The target is a cupin domain-containing protein from Granulicella. The site of interest is mostly loops, with a short helical stretch and some strand, and it mixes exposed aromatic rings with charged side chains. The binder is a 63-residue minibinder that meets it with two helices.

Target sequence: MTADEVKKLLSLQPHPREGGWYVRTWKAPEWVAVDERYDGPRRTSTAIYYLLEPATFSEMHTLQSDEIFHHYLGDAVEMLQLFANGSTQVTVIGKDIAAGQKLQHVVQRGVWQGSRLLKPAGWALLGCTVSPGFEFVDYQDASAEELIAKWPGEAERVRALTNR

Starting binder: DAFEEALIREARETVPELRQAIAEAEAKGRNGELTPQERFLLEGLKAQLKRDLTKLEEYAASQ

The two are predicted to dock like this:
Amino acid sequence: MTADEVKKLLSLQPHPREGGWYVRTWKAPEWVAVDERYDGPRRTSTAIYYLLEPATFSEMHTLQSDEIFHHYLGDAVEMLQLFANGSTQVTVIGKDIAAGQKLQHVVQRGVWQGSRLLKPAGWALLGCTVSPGFEFVDYQDASAEELIAKWPGEAERVRALTNR
Amino acid sequence: DAFEEALIREARETVPELRQAIAEAEAKGRNGELTPQERFLLEGLKAQLKRDLTKLEEYAASQ
């Protein structure tokens, strides 16, 4: 099965900012009151399908809510995380659990995250669940310069995962 | 651009959902059943509706 077939079967669309292809599969009917991090109430949860190919990446960004990544199909994904305390982490999300790849991975709110295929071939389909639910106004990106200033040891990966 | 249009499309989709949630909470309140937490949520929903309507008006004016 090709990436183009997956896009068609799941009705995926280009993501308007992050990169890759997505569709929202769940928006909870219940609202929850939240704190000052948000501009107003949120759904209790949202979920998407998210597809990466060699020509795309999930640009470095942060959210106001926790996000859980689920590996569904295809190839392994490499994720860079940048933490407020100055530390960094590289996680491989994929199906090879014997090799230590993660089928499920949590990115906590406020953590900078960016992702690409581990190898420059194939494709990957992920699920992403966000609680409280995601709204586009919650999305923040940054320039490579801004991120490298705080995490200089990851300059090469940051440049590969930014659009400015 | 695509992201601004996505934000506007999100606001358009959310307005009727907010109106529904507000109406349901107000109906429950008239029956004397709202907790302090539910009242806080209701006021948040109303404030968000106002901001989304303003956002949509400003976008329409800029077209």

No binding measurements enter this account; every structure and every effect is predicted. Each trial mutates the incumbent, the best binder so far, and is compared with it.

Trial 1 makes Ala6→Leu, Leu7→Phe, Glu10→Arg and Leu18→Gln in the binder's first helix. The first three sit around the target's Phe136, with Glu10 hydrogen-bonding to its backbone, while Leu18 rests on the target's Trp31. With this variant, binding is expected to decrease sharply. Phe7 finds no stable partner, and Arg10 loses the hydrogen bond and lands near the target's Arg24. That repulsion may contribute, but the mutations cannot be judged separately.

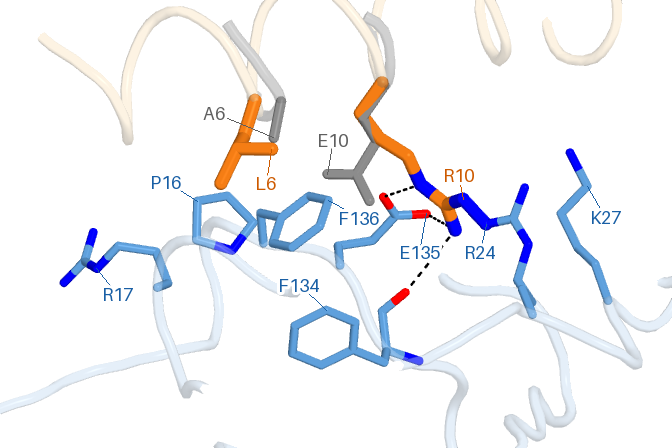
Glu10→Arg and Ala6→Leu near the target's Pro16, Arg24, Glu135 and Phe136, with old side chains in gray, new ones in orange and target residues in blue. Throughout, dashed lines are the polar contacts of just the one model drawn; the description keeps to bonds found in a majority of the models.

Trial 2 brings Leu41→Ile and Leu45→Asp to the second helix. Both leucines lie against the target's Trp31 and Pro41, and Leu41 also reaches Val32 and Ala33. The variant is predicted to bind far more loosely. It has no reliable docked position. Burying a carboxylate against nonpolar rings is costly, so Asp45 is a suspect, though isoleucine may also fit poorly.

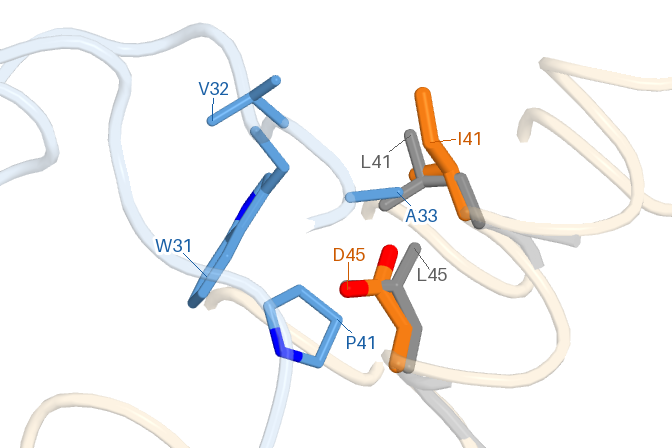
Leu41→Ile and Leu45→Asp, overlaid on the earlier design's pose, by the target's Trp31, Val32, Ala33 and Pro41.

Trial 3 makes Lys50→Ala and Glu57→Ala, at second-helix positions with no lasting contact with the target. The predicted hold is neither tighter nor looser, and the incumbent stays. The alanines also stay out of the interface, which probably explains the indifference.

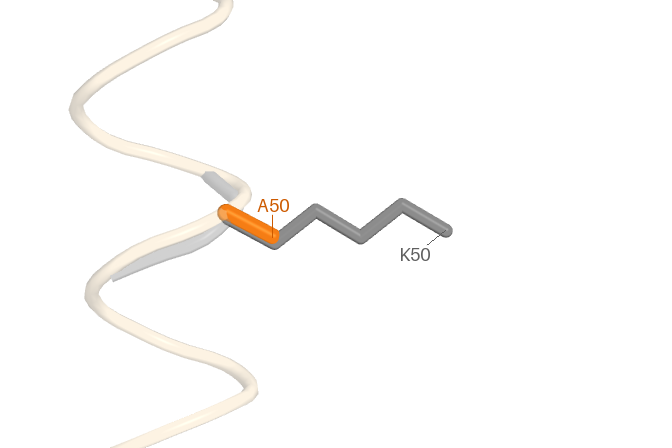
Lys50→Ala, with no target residue near enough to draw.

Trial 4 pairs Phe3→His with Leu18→Val. Phe3 nestles among the target's Pro16, Arg17, Phe136 and Tyr139, and Leu18 touches Trp31. Given these mutations, we would expect diminished binding. His3 hydrogen-bonds to the target's Arg17 but lets go of the rest of that patch, while Val18 still meets Trp31. A smaller, polar ring seems a poor substitute for broad aromatic packing.

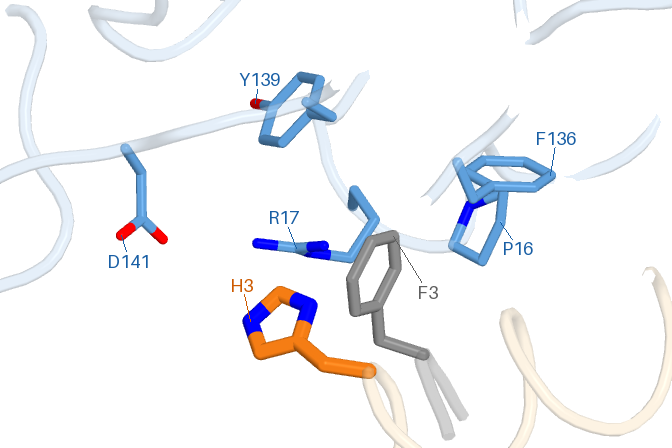
Phe3→His beside the target's Pro16, Arg17, Phe136 and Tyr139.

In trial 5 come Thr14→Tyr and Arg51→Lys. Thr14 touches the target's Trp31, and Arg51 hydrogen-bonds to the backbone of its Asp39. If we introduce both, the prediction is steady binding, so neither is kept. Tyr14 extends to the target's Lys27 and Glu135, and Lys51 preserves the hydrogen bond. The added contact brings no evident benefit.

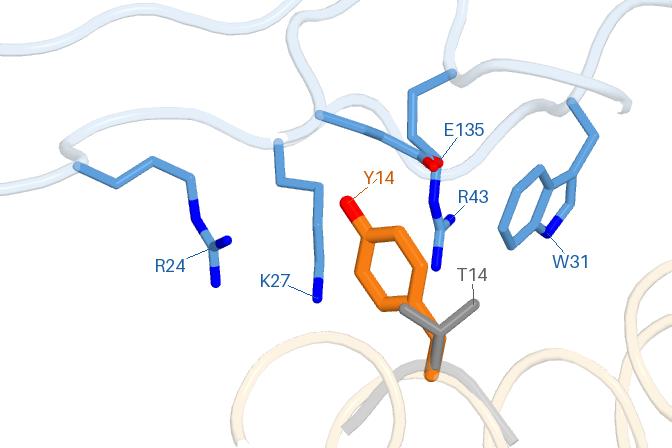
Thr14→Tyr near the target's Lys27, Trp31 and Glu135.

Let's talk about trial 6, Glu10→Gln with Leu18→Phe. Glu10 sits close to the like-charged Glu135 of the target, and Leu18 lies on Trp31. The pair is predicted to hurt binding badly. Yet Gln10 keeps its backbone hydrogen bond and gains one to the target's Glu135. Phe18 still meets Trp31, while the binder's Leu41 slips off the target's Val32. Crowding by the larger ring is possible, but the contacts do not explain so large a loss.

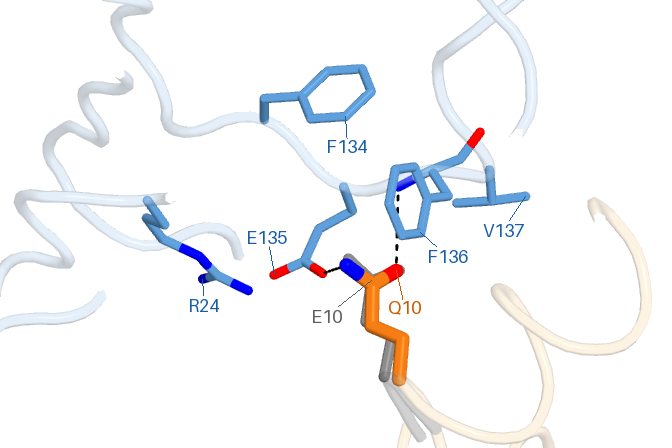
Glu10→Gln beside the target's Glu135 and Phe136.

Trial 7 combines Ala6→Met, Glu17→Gln, Leu45→Met and Gln48→Thr. On the target, Ala6 touches Pro16 and Phe136, Glu17 forms salt bridges with Lys27 and Arg43, Leu45 covers Trp31 and Pro41, and Gln48 grazes the loop around Gly40. Binding is expected to decrease. Gln17 retains only a hydrogen bond to Arg43, and Met45 loses Pro41. Removing an acid from between basic residues is a plausible cost, though packing elsewhere also thins.

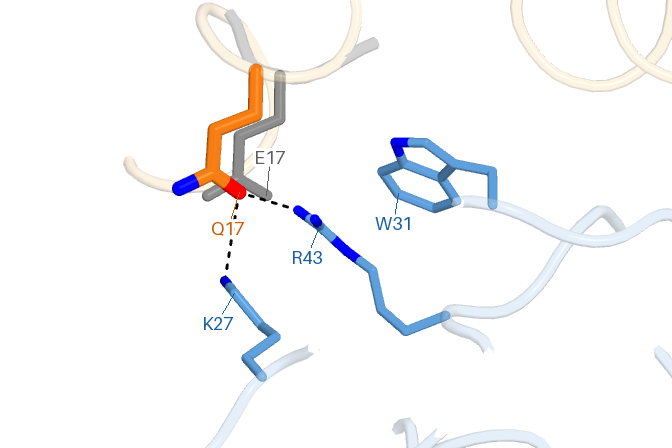
Glu17→Gln near the target's Lys27 and Arg43.

Trial 8 tries Phe3→Trp and Glu10→Asn, whose original side chains both touch the target's Phe136. The variant is predicted to bind about as before and is set aside. Trp3 covers the same patch as phenylalanine. Asn10 hydrogen-bonds to the target's Glu135 but misses the backbone of Phe136, so gains and losses may cancel.

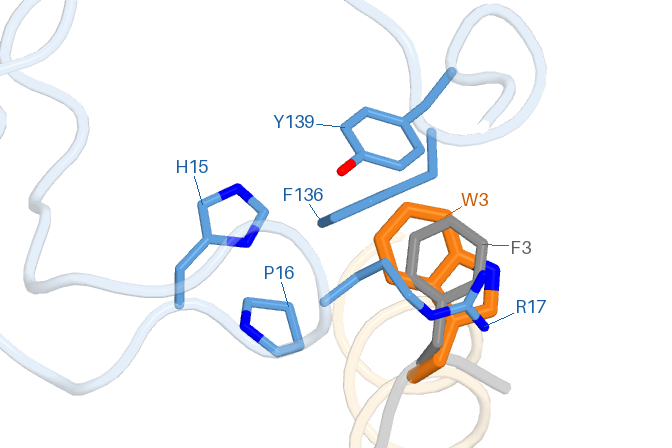
Phe3→Trp among the target's Pro16, Arg17, Phe136 and Tyr139.

Trial 9 couples Phe3→Trp with Thr14→Ile. Phe3 occupies the patch between the target's Pro16 and Tyr139, and Thr14 leans on Trp31. The predicted hold is tighter, and this becomes the incumbent. Trp3 keeps the same partners, while Ile14 lies against the target's Glu135 in place of Trp31. Both offer more nonpolar surface, which may help. Since tryptophan brought no net gain in trial 8, isoleucine is a tempting explanation, but it is not tested alone.

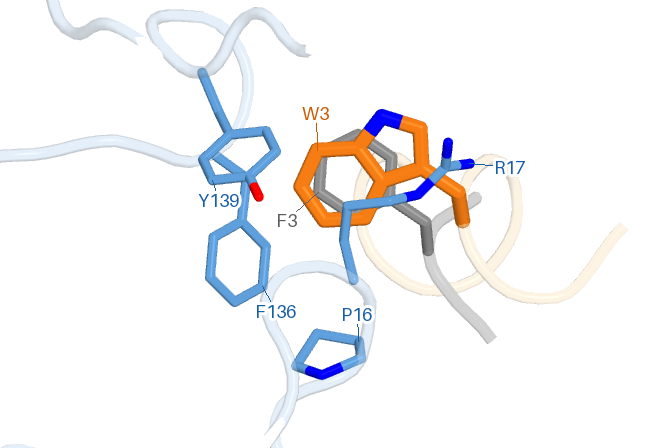
Phe3→Trp with the target's Pro16, Arg17, Phe136 and Tyr139.

Trial 10 makes Glu17→Asp and Gln48→Lys. Glu17 pairs with the target's Lys27 and Arg43, while Gln48 now rests on its Gly40 and Pro41. We would expect improved binding, and both mutations are carried forward. Asp17 keeps the salt bridges and settles against Arg43. Lys48 forms new ones with the target's Asp39 and Glu135, and its aliphatic stem touches Trp31 and Pro41. Those attractions plausibly outweigh the nearby positive charge of the target's Arg42.

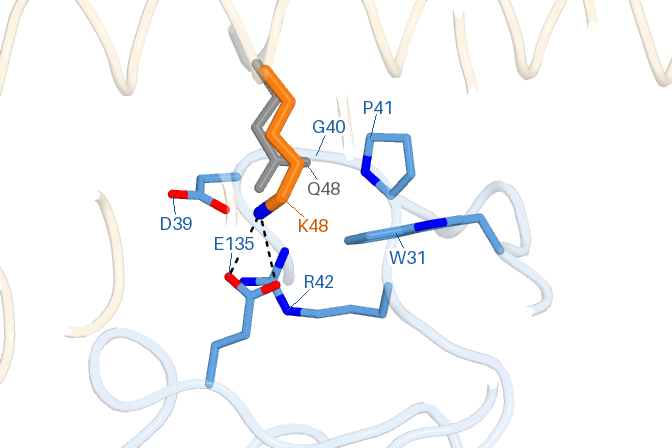
Gln48→Lys among the target's Asp39, Pro41, Arg42 and Glu135.

Trial 11 brings Ala6→Tyr, Ala21→Met, Leu41→Ile and Gly44→Arg. Ala6 meets the target's Pro16 and Phe136, Ala21 and Gly44 just brush its Trp31 and Pro41 respectively, and Leu41 spans Trp31 to Ala33 plus Pro41. The prediction is much looser binding. Tyr6 and Arg44 find hydrogen bonds and Met21 reaches Trp31, but Ile41 holds only Ala33, and the binder's Asp17 loses the target's Lys27. The added bulk may push the helices out of position.

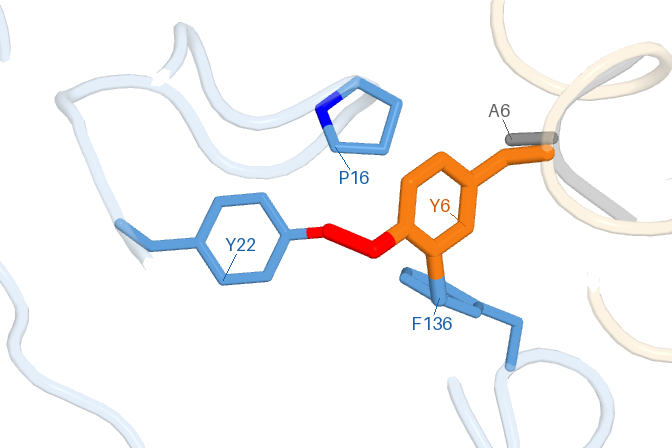
Ala6→Tyr near the target's Pro16, Tyr22 and Phe136.

Now for trial 12: Glu10→Gln, Pro16→Gly, Glu43→Asn and Arg51→Lys. Glu10 still faces the target's Glu135, Arg51 leans on its Asp39, and the binder's Pro16 and Glu43 have no regular partners. Together these are predicted to help binding, giving a new incumbent. Gln10 sheds the like charge while keeping the bond to Phe136's backbone, and Lys51 bonds to Asp39's backbone. Gly16 and Asn43 stay clear of the target, while the binder's Asp17 and Ala21 now touch Trp31. Relief of repulsion is a reasonable guess, which would point to Phe18 as the trouble in trial 6.

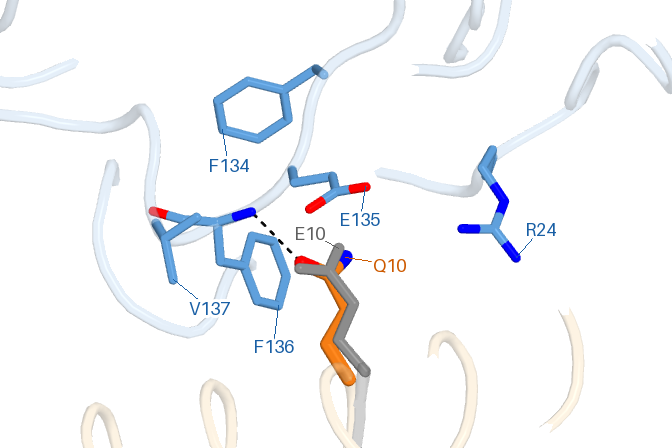
Glu10→Gln with the target's Arg24, Glu135 and Phe136.

Trial 13 makes Leu7→Phe and Leu41→Tyr. Leu7 sits on the target's Phe136 and Val137, and Leu41 on the loop bearing Trp31. Binding is expected to fall steeply. Phe7 keeps its partners, but Tyr41, despite a hydrogen bond to Trp31's backbone, gives up Val32, Ala33 and Pro41. Neighboring binder residues lose packing too, suggesting that the ring fits this surface less well than leucine.

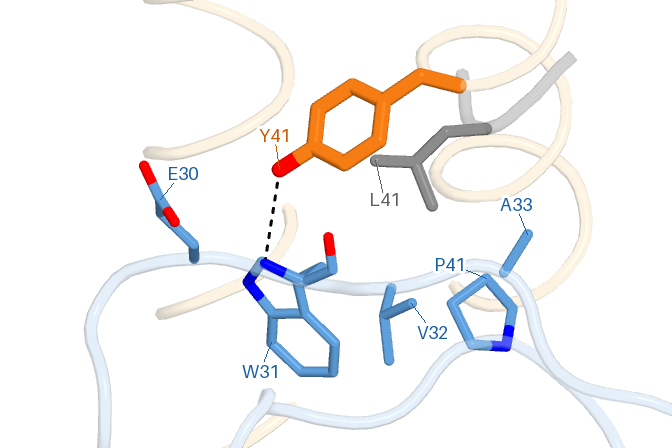
Leu41→Tyr by the target's Trp31, Val32, Ala33 and Pro41.

Trial 14 pairs Trp3→Ile with Lys48→Arg. Trp3 fills the patch by the target's Phe136, and Lys48 bridges its Asp39 and Glu135. The variant is predicted to bind more loosely. Arg48 preserves the salt bridges, though the binder's Lys51 loses its hydrogen bond. Ile3 reaches only the target's Arg17, echoing histidine and suggesting that this position needs a broad hydrophobic ring.

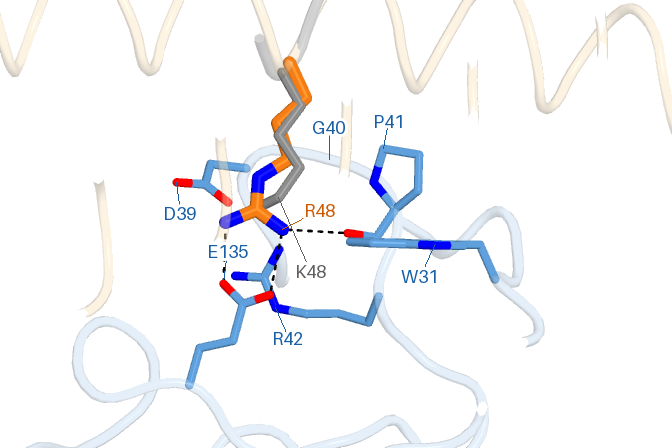
Lys48→Arg near the target's Asp39, Pro41, Arg42 and Glu135.

Trial 15 makes Gln10→Ala and Ala21→Leu. Gln10 lies along the target's Glu135 and bonds to Phe136's backbone, while Ala21 touches Trp31. The predicted hold is looser. Ala10 still touches Phe136 but cannot make that hydrogen bond. Leu21 stays on Trp31, and the binder's Asp17 packs less well. Either the missing bond or the extra bulk could be responsible.

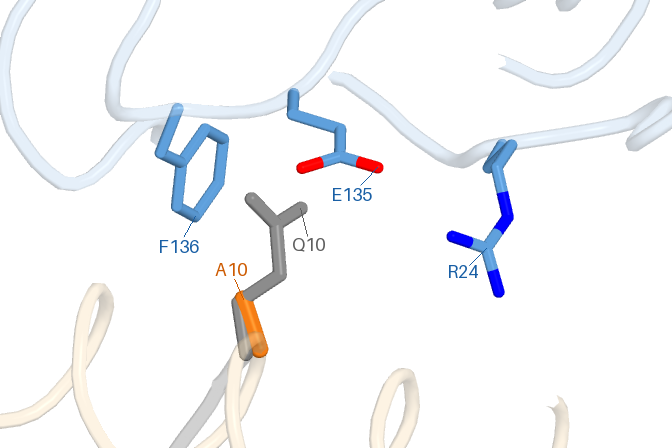
Gln10→Ala near the target's Glu135 and Phe136.

Trial 16 tries Glu13→Gln and Leu45→Tyr. Glu13 forms salt bridges with the target's Arg24 and Lys27, and Leu45 covers its Trp31 and Pro41. We would expect essentially unaltered binding, and the incumbent stands. Gln13 keeps a hydrogen bond to Arg24, and Tyr45 takes over leucine's contacts. Both positions appear to have some latitude, unless opposing effects cancel.

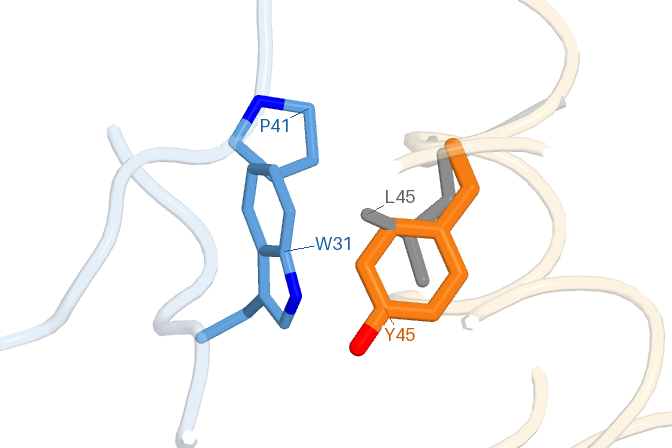
Leu45→Tyr against the target's Trp31 and Pro41.

Trial 17 combines Ile14→Leu, Leu41→Ile, Lys51→Arg and Lys55→Ser. Ile14 touches the target's Glu135, Leu41 its Trp31 loop and Pro41, and both lysines engage its Asp39. The prediction is looser binding. Leu14 and Arg51 keep their contacts, but Ser55 drops a salt bridge and Ile41 misses Trp31 and Pro41. As in trial 11, isoleucine, which branches close to the backbone, seems to lack leucine's reach.

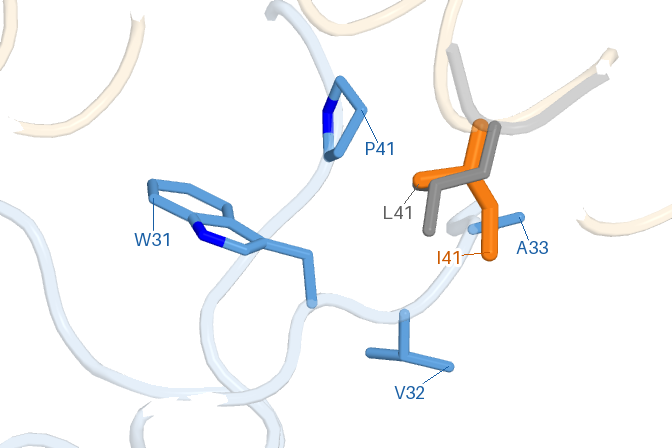
Leu41→Ile beside the target's Trp31, Val32, Ala33 and Pro41.

Consider trial 18: Trp3→Phe, Gln10→Glu, Leu18→Ile and Lys48→Gln. Trp3 and Gln10 flank the target's Phe136, Leu18 lies on its Trp31, and Lys48 pairs with its acids. The set is predicted to hurt binding greatly. Ile18 stays on Trp31, but Phe3 misses the target's Pro16, Glu10 again confronts Glu135, and Gln48 makes no salt bridges. The binder's Lys55 also releases Asp39. Poorer charge matching probably accounts for part of the loss.

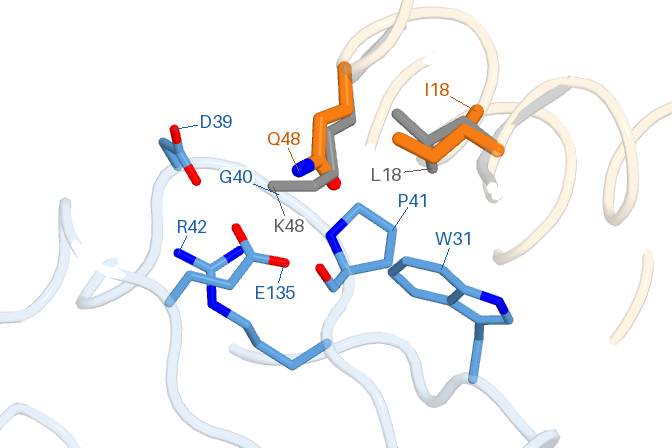
Lys48→Gln and Leu18→Ile near the target's Trp31, Asp39 and Glu135.

Trial 19 makes Arg9→Ala, Phe40→His, Gly44→Leu and Leu45→Met. Arg9 has no settled partner, Phe40 touches the target's Ala33, Gly44 skims its Pro41, and Leu45 covers Trp31 and Pro41. Binding is expected to stay level, so the incumbent remains. Ala9 and His40 make no lasting contact, but Leu44 picks up Ala33 and Pro41, and Met45 keeps leucine's partners. The new leucine may compensate for the lost ring.

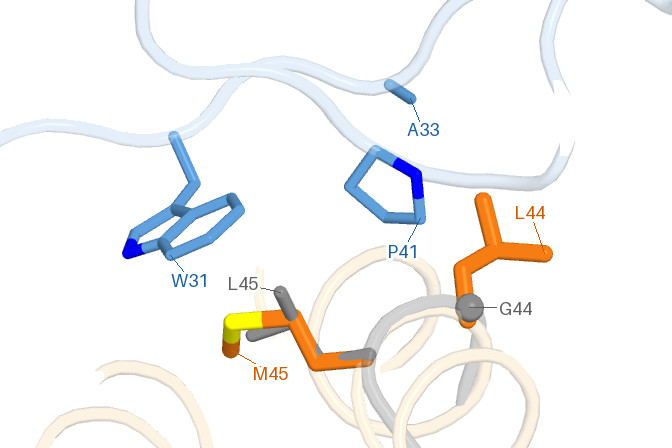
Leu45→Met and Gly44→Leu by the target's Trp31, Ala33 and Pro41.

The best design overall is that of trial 12, carrying Phe3→Trp, Glu10→Gln, Thr14→Ile, Pro16→Gly, Glu17→Asp, Glu43→Asn, Gln48→Lys and Arg51→Lys. It is predicted to bind far better than the start, with a confidently modelled interface.

Final binder: DAWEEALIRQAREIVGDLRQAIAEAEAKGRNGELTPQERFLLNGLKAKLKKDLTKLEEYAASQ

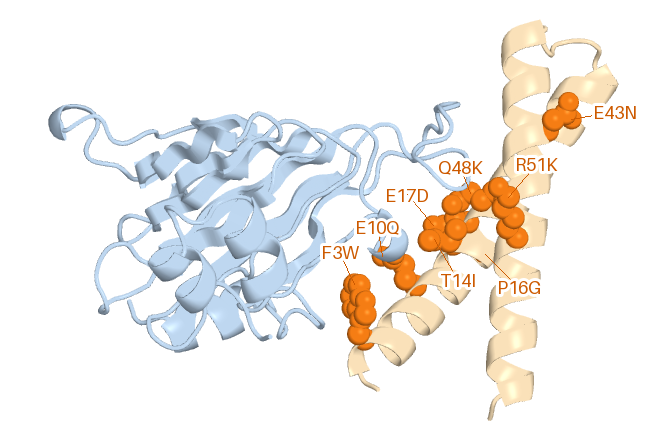
The final complex, with the target in pale blue, the binder in pale orange and side chains that differ from the start as orange spheres.

The predictions favor a binder that covers two nonpolar patches and matches the charges around them. At the target's Phe136 patch, they favor a large aromatic at binder position 3, with Ala6 and Leu7 alongside. Glutamine at 10 bonds to the target's backbone without repelling Glu135, and isoleucine at 14 rests against that same acid. At the target's Trp31 patch, they favor leucine at 18 and 41, since every variant replacing either fares worse, though always in company with other mutations. Position 45 seems to accept several large, mostly nonpolar side chains.

For charge, the predictions favor an acid at binder position 17, facing the target's Lys27 and Arg43, and lysines at 48, 51 and 55 around its Asp39, with Lys48 also reaching Glu135. They argue against smaller side chains at 3, a charge at 10, an acid at 45, and extra bulk at 6 or 21.